The target is a metallo-beta-lactamase domain-containing protein from Actinomycetes.

Target sequence: MSEVRHGQRFAFVMDTRLCEGVHALAEGCDMLVIESTFLDGDHQLAEDHGHLTAGQAGRVAKDAGVRHLVLTHFSQRYSDPDAFEREARAGGFEGELTVAHDLLRVPVPKRH

Starting minibinder: GPYMAEILVAIFSEYMTREELERFLDEEEAMMRGIAIEYAGADPESRERVATANRKMRVLAEMRGVLRRLN

Here is the predicted structure of the unmutated complex.
Amino acid sequence: MSEVRHGQRFAFVMDTRLCEGVHALAEGCDMLVIESTFLDGDHQLAEDHGHLTAGQAGRVAKDAGVRHLVLTHFSQRYSDPDAFEREARAGGFEGELTVAHDLLRVPVPKRH
Amino acid sequence: GPYMAEILVAIFSEYMTREELERFLDEEEAMMRGIAIEYAGADPESRERVATANRKMRVLAEMRGVLRRLN
């Protein structure tokens, strides 16, 4: 049973609005790391800025049949990352879900 | 932006060794190049696939840079 790794495929989707290319990149992966920069109520901002909403990320993962979804790259305009998980679930994804809280902010490099 | 690659390296490093991640980057880059060649000059859907593949190749290159800086 240890021949294993044929079924383990990782993919990532960043810096793009929803399109057919996103679905193609996600298809067939076991784990998907995907941006969910905006919440669904701001979907126009997502399109205008070339990013995804949490609901779109969840839908992509559902349609691709992934087992593990990792959400990341959250806009700093929001303060409640639990909203992202809720909206990804509302998009239809029911597998394992990780919200990458420790990586939510893109730090500006600073001296310490 | 430039910090997306750092986020991705950090996330994938939770699931892969450095050597495995370097191989993943090589394999993903090769796949994206193949998509860009296969779908060149086609309908709007194919153009979107190529554009997405090209964006991913840029992120893959940035991730490789992040790995080099970790030494």

Every structure and binding outcome here comes from a prediction, not a measurement.

## Candidate 1: position 28

The binder's Glu28, in helix 2, only grazes the target's Phe10. What does E28Q do?

Predicted binding is reduced, and the starting design remains the parent sequence. The candidate cannot be placed reliably on the target. The swap removes a charge, but so faint a contact does not explain the loss.

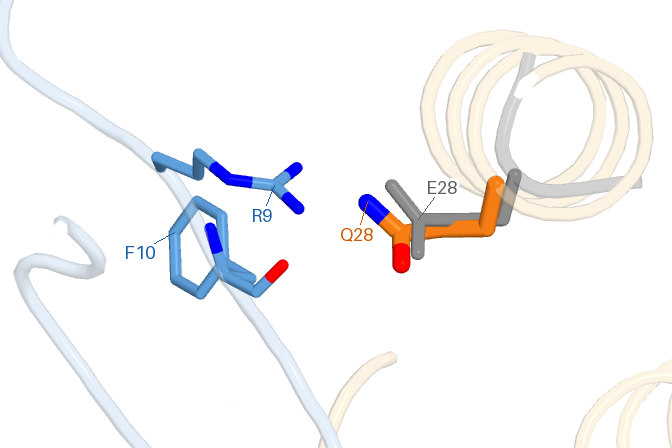
E28Q overlaid on the parent's pose near target Arg9 and Phe10, with the old side chain gray, the new one orange and target residues blue. Only one of the repeated predictions is pictured each time, with dashes for its possible hydrogen bonds; some don't hold up in repeat predictions, and the text doesn't count them.

## Candidate 2: positions 4, 7 and 56

In helix 1, binder Met4 packs against target Met14, Asp15 and His73, and Ile7 against Thr72 and Leu103. In helix 3, Lys56 lies against target Phe12 and Leu25. How does M4E/I7G/K56I fare?

It is a poorer predicted binder, with no dependable pose. Glutamate and glycine both give up nonpolar packing, and glycine may loosen the helix, though no single swap can be blamed.

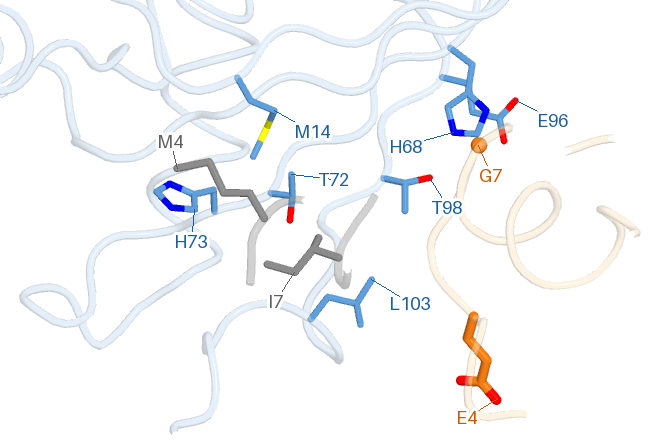
M4E and I7G overlaid near target Met14, Thr72, His73 and Leu103.

## Candidate 3: positions 15, 55 and 60

Binder Tyr15 rests on target Phe10, Met31 and His68. Arg55 hydrogen-bonds to target Thr16 and the Asp15 backbone, while Leu60 touches target Phe12. What follows from Y15E/R55T/L60I?

The calculation disfavors it and leaves its position uncertain. Losing the aromatic ring could contribute, as could threonine's shorter reach.

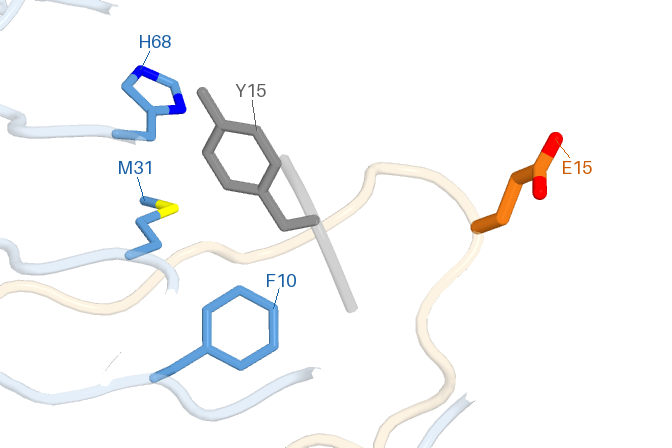
Y15E overlaid near target Phe10, Met31 and His68.

## Candidate 4: position 59

The binder's Val59, in helix 3, packs against the target's Phe12. How does V59T compare?

Predicted binding is greatly improved, and this becomes the parent sequence. Thr59 packs against the same ring. Threonine keeps valine's branched shape while replacing a methyl with a hydroxyl, which may suit a spot near polar target groups, but the contacts do not account for so large a gain.

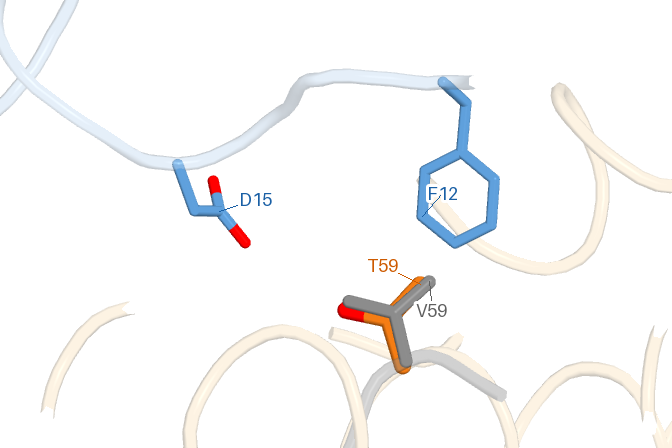
V59T beside target Phe12 and Asp15.

## Candidate 5: positions 1, 56 and 70

Binder Gly1 brushes target Asp15, and Leu70 has no lasting contact. Lys56 now hydrogen-bonds to the target's Phe12 backbone, besides packing against that residue and Leu25. What happens with G1R/K56M/L70M?

The result is a much poorer predicted binder, without a trustworthy pose. Methionine lacks lysine's hydrogen-bonding amino group, a plausible cause, though the other swaps may matter too.

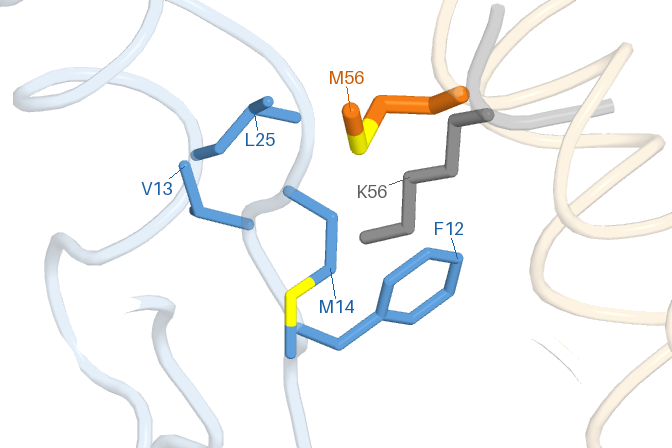
K56M near target Phe12, Met14 and Leu25.

## Candidate 6: position 7

In the parent sequence, Ile7 sits against the target's Thr72. What is the effect of I7Q?

Predicted binding is sharply reduced. The binder adopts a different pose, with Gln7 against target Ala100 and hydrogen-bonded to the His101 backbone. In this sequence, the polar amide may encourage a less favorable placement.

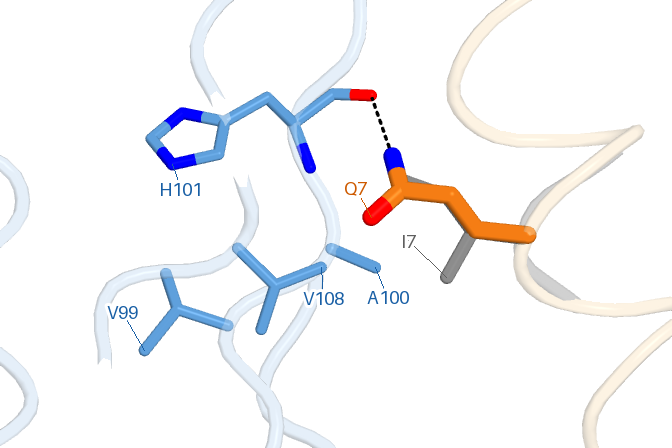
I7Q near target Val99, Ala100 and His101, with the earlier binder overlaid on the candidate's pose.

## Candidate 7: positions 12, 14 and 56

The binder's Phe12 packs against the target's Phe10, Phe12 and Val33. Binder Glu14 skims target Leu103, and Lys56 bonds to the target's Phe12 backbone. Where does F12W/E14D/K56L lead?

It is strongly disfavored by the calculation, and no reliable complex emerges. Tryptophan may crowd the aromatic cluster, and leucine's side chain cannot hydrogen-bond, but these effects cannot be separated.

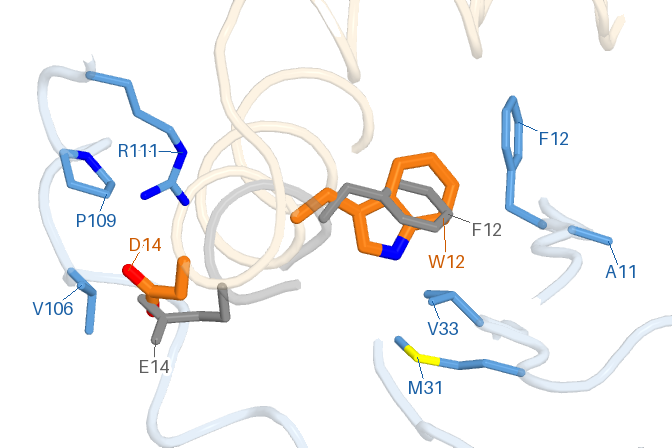
F12W and E14D overlaid near target Phe12, Met31, Val33 and Val106.

## Candidate 8: positions 7, 13 and 52

Binder Ile7 touches target Thr72, and Ser13 has no regular partner. Thr52, in helix 3, just reaches target Thr16, Cys19 and Leu25. How does I7Q/S13Q/T52L turn out?

It is a far better predicted binder and takes over as the parent sequence. Leu52 packs against target Thr16, Gly21, Val22 and Leu25, while Gln7 grazes Thr72 and His73 and Gln13 stays free. Elsewhere, binder Leu8, Ile11 and Tyr15 lose contact with target Val33, Leu103 and Phe10, respectively.

Since I7Q alone was disfavored, the gain probably depends on its companions. Leucine filling a largely nonpolar patch is the likeliest explanation, although T52L is not tested alone.

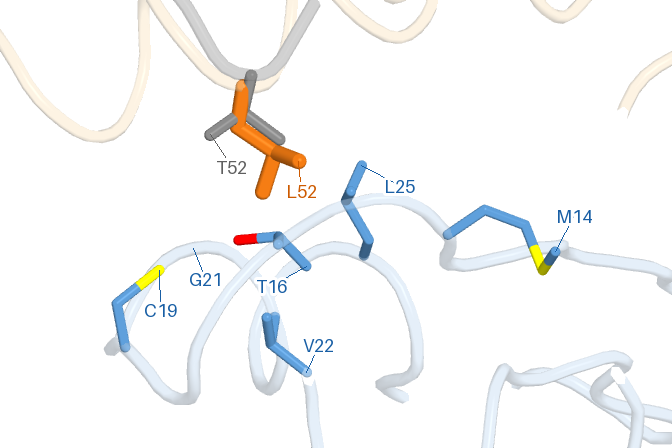
T52L among target Thr16, Gly21, Val22 and Leu25.

## Candidate 9: positions 8, 15 and 24

Binder Leu8 lies against target Phe12 and Met14, Tyr15 against Met31 and His68, and Phe24 against Phe10 and Phe12. What comes of L8S/Y15R/F24V?

Predicted binding is heavily reduced, with no settled pose. Two side chains shrink and a ring gives way to a charge, probably stripping away much of the packing on the target's strands.

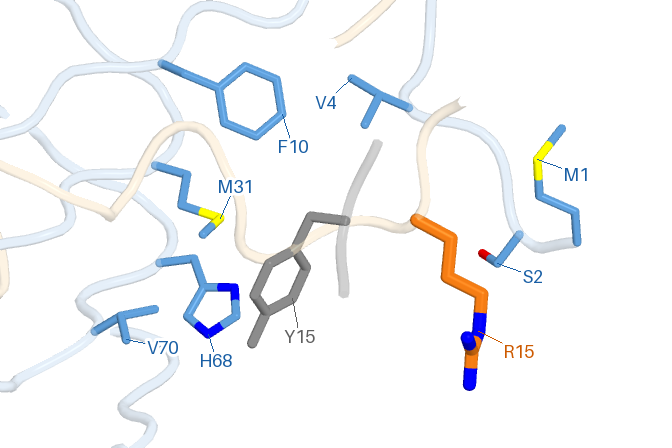
Y15R overlaid near target Phe10, Met31 and His68.

## Candidate 10: positions 15, 48 and 56

Binder Tyr15 contacts target Met31 and His68. Glu48 forms a salt bridge with target Arg17 and touches Cys19, and Lys56 bonds to the target's Phe12 backbone. How does Y15V/E48Y/K56R compare?

The calculation strongly disfavors it, and its placement is doubtful. Valine offers less surface, tyrosine cannot keep the salt bridge, and arginine retains the charge but changes its geometry. Any of these could contribute.

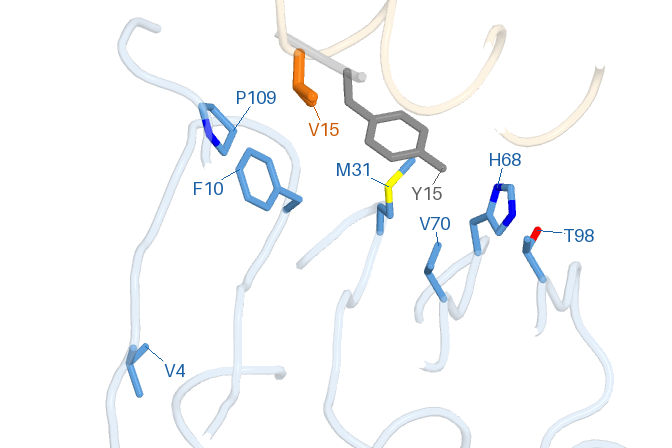
Y15V near target Phe10, Met31 and His68.

## Candidate 11: positions 24, 28 and 56

From helix 2, binder Phe24 meets target Phe10 and Phe12, and Glu28 brushes Phe10. Lys56 also engages target Phe12. What does F24L/E28Y/K56I do?

This candidate is a much poorer predicted binder and lacks a credible pose. Although the swaps add hydrophobic character overall, that may not make up for Phe24's ring or Lys56's hydrogen bond.

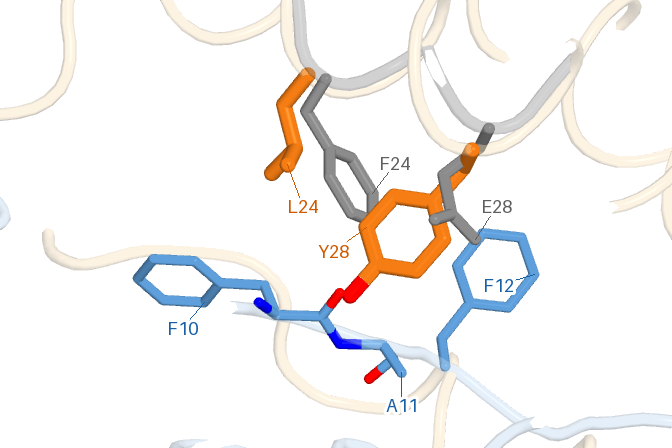
F24L and E28Y overlaid near target Phe10, Ala11 and Phe12.

## Candidate 12: positions 4, 12 and 52

Binder Met4 covers target Met14 and Asp15, and binder Phe12 meets target Phe10, Phe12 and Val33. Leu52 occupies the patch around target Val22 and Leu25. What follows from M4S/F12S/L52F?

Predicted binding is greatly reduced, and the arrangement is uncertain. The serines probably leave gaps under helix 1, so the result says little about phenylalanine at 52 by itself.

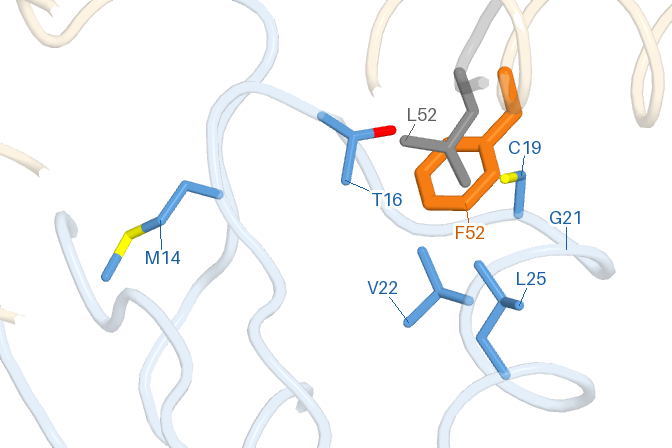
L52F near target Thr16, Gly21, Val22 and Leu25.

## Candidate 13: position 11

The binder's Ile11, in helix 1, nestles among target Val33, Val70, Thr72 and Ala100. How does I11W fare?

It is strongly disfavored by the calculation. Trp11 keeps target Val70 but trades the other partners for Met31 and Thr98, while binder Tyr15 shifts from target His68 to Phe10. The indole seems too bulky for isoleucine's niche and appears to displace its neighbor.

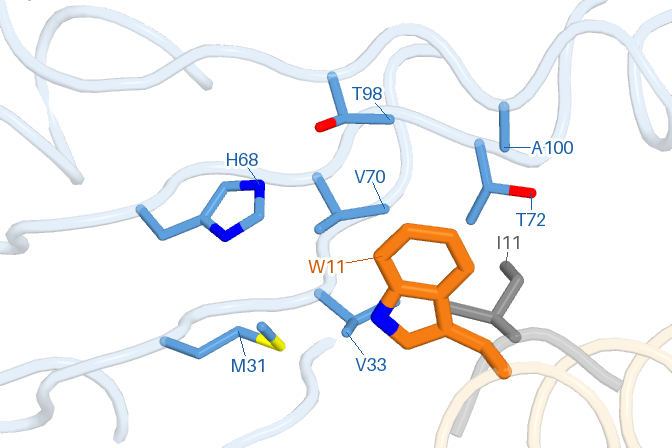
I11W among target Met31, Val33, Val70, Thr72 and Thr98.

## Candidate 14: position 8

Binder Leu8, also in helix 1, presses against the target's Phe12 and Met14. What happens with L8K?

The swap gives a far poorer predicted binder that cannot be positioned with confidence. Burying lysine's charge against two nonpolar side chains is probably costly. Together with the earlier serine candidate, this suggests that the site needs hydrophobic bulk.

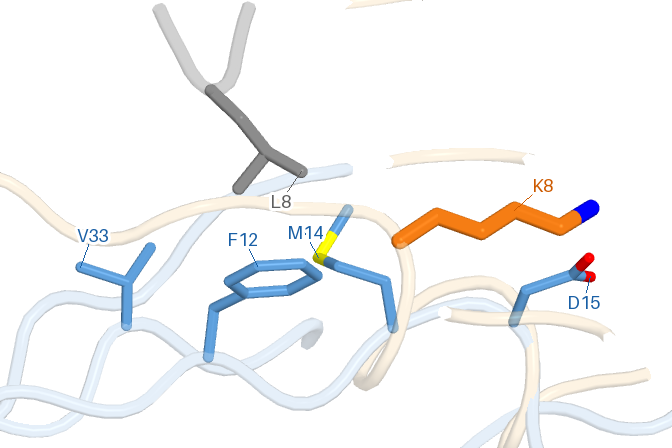
L8K overlaid near target Phe12, Met14, Asp15 and Val33.

## Candidate 15: positions 2, 7 and 45

Binder Pro2 has no persistent contact, Gln7 grazes target Thr72 and His73, and Glu45 brushes target Glu20. What is the effect of P2L/Q7N/E45R?

Predicted binding is essentially unchanged, and the parent sequence stays. Asn7 hydrogen-bonds to target Thr72, Arg45 forms a salt bridge with Glu20, and Leu2 remains free. The new polar contacts may only repay the cost of shedding water.

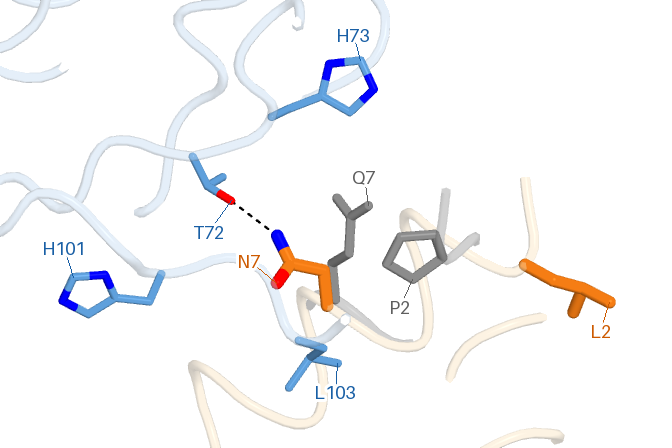
Q7N and P2L near target Thr72, His73, His101 and Leu103.

## Candidate 16: positions 48, 49 and 56

Binder Glu48 pairs with target Arg17 and touches Cys19, while Arg49 skims target Glu20, Gly21 and Ala24. Lys56 bonds to the target's Phe12 backbone. Where does E48F/R49S/K56I lead?

The calculation heavily disfavors it and yields no dependable pose. Helix 3 loses the groups suited to both the salt bridge and the backbone hydrogen bond, a likely but unseparated pair of causes.

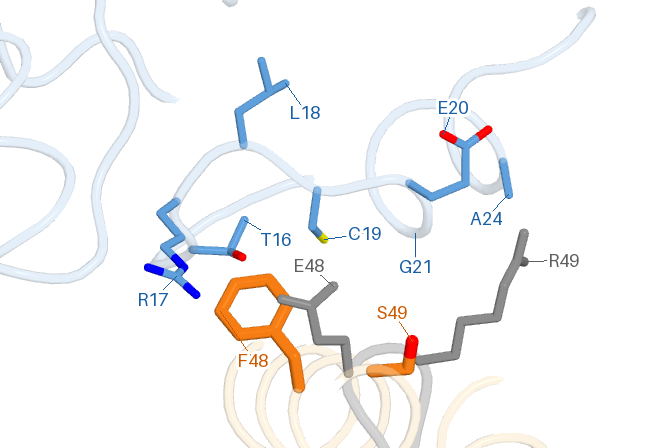
E48F and R49S overlaid near target Arg17, Cys19, Glu20 and Ala24.

## What the predictions favor

The best design is candidate 8, carrying I7Q/S13Q/T52L/V59T. It has a confidently modelled interface and is a far better predicted binder than the start.

Final sequence: GPYMAEQLVAIFQEYMTREELERFLDEEEAMMRGIAIEYAGADPESRERVALANRKMRTLAEMRGVLRRLN

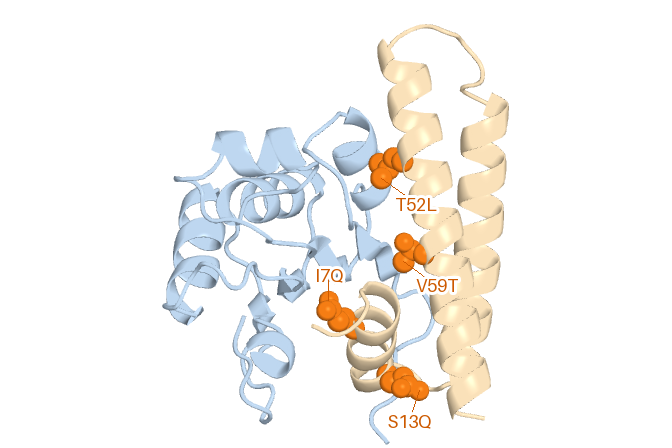
The final complex, with the target pale blue, the binder pale orange and side chains that differ from the start as orange spheres.

The predictions favor close nonpolar packing around the target's Phe10, Phe12 and Met14, supplied by binder Met4, Leu8, Phe12, Met16, Phe24, Leu60 and Met63. Binder position 11 suits a compact aliphatic side chain, and 15 appears to prefer a ring against target Met31 and His68. Leu52 and Met32 cover target Leu25, while threonine outperforms valine at 59.

The favored design also keeps polar anchors from binder Glu48 to target Arg17, Arg55 to Asp15 and Thr16, and Lys56 to the Phe12 backbone. Every candidate replacing one of these is disfavored, though always alongside other swaps. Glutamine at 7 depends on context, and extra polar contacts need not help.

The calculations argue against lysine at binder position 8, tryptophan at 11, glutamine at 28 and shrinking several hydrophobic side chains together.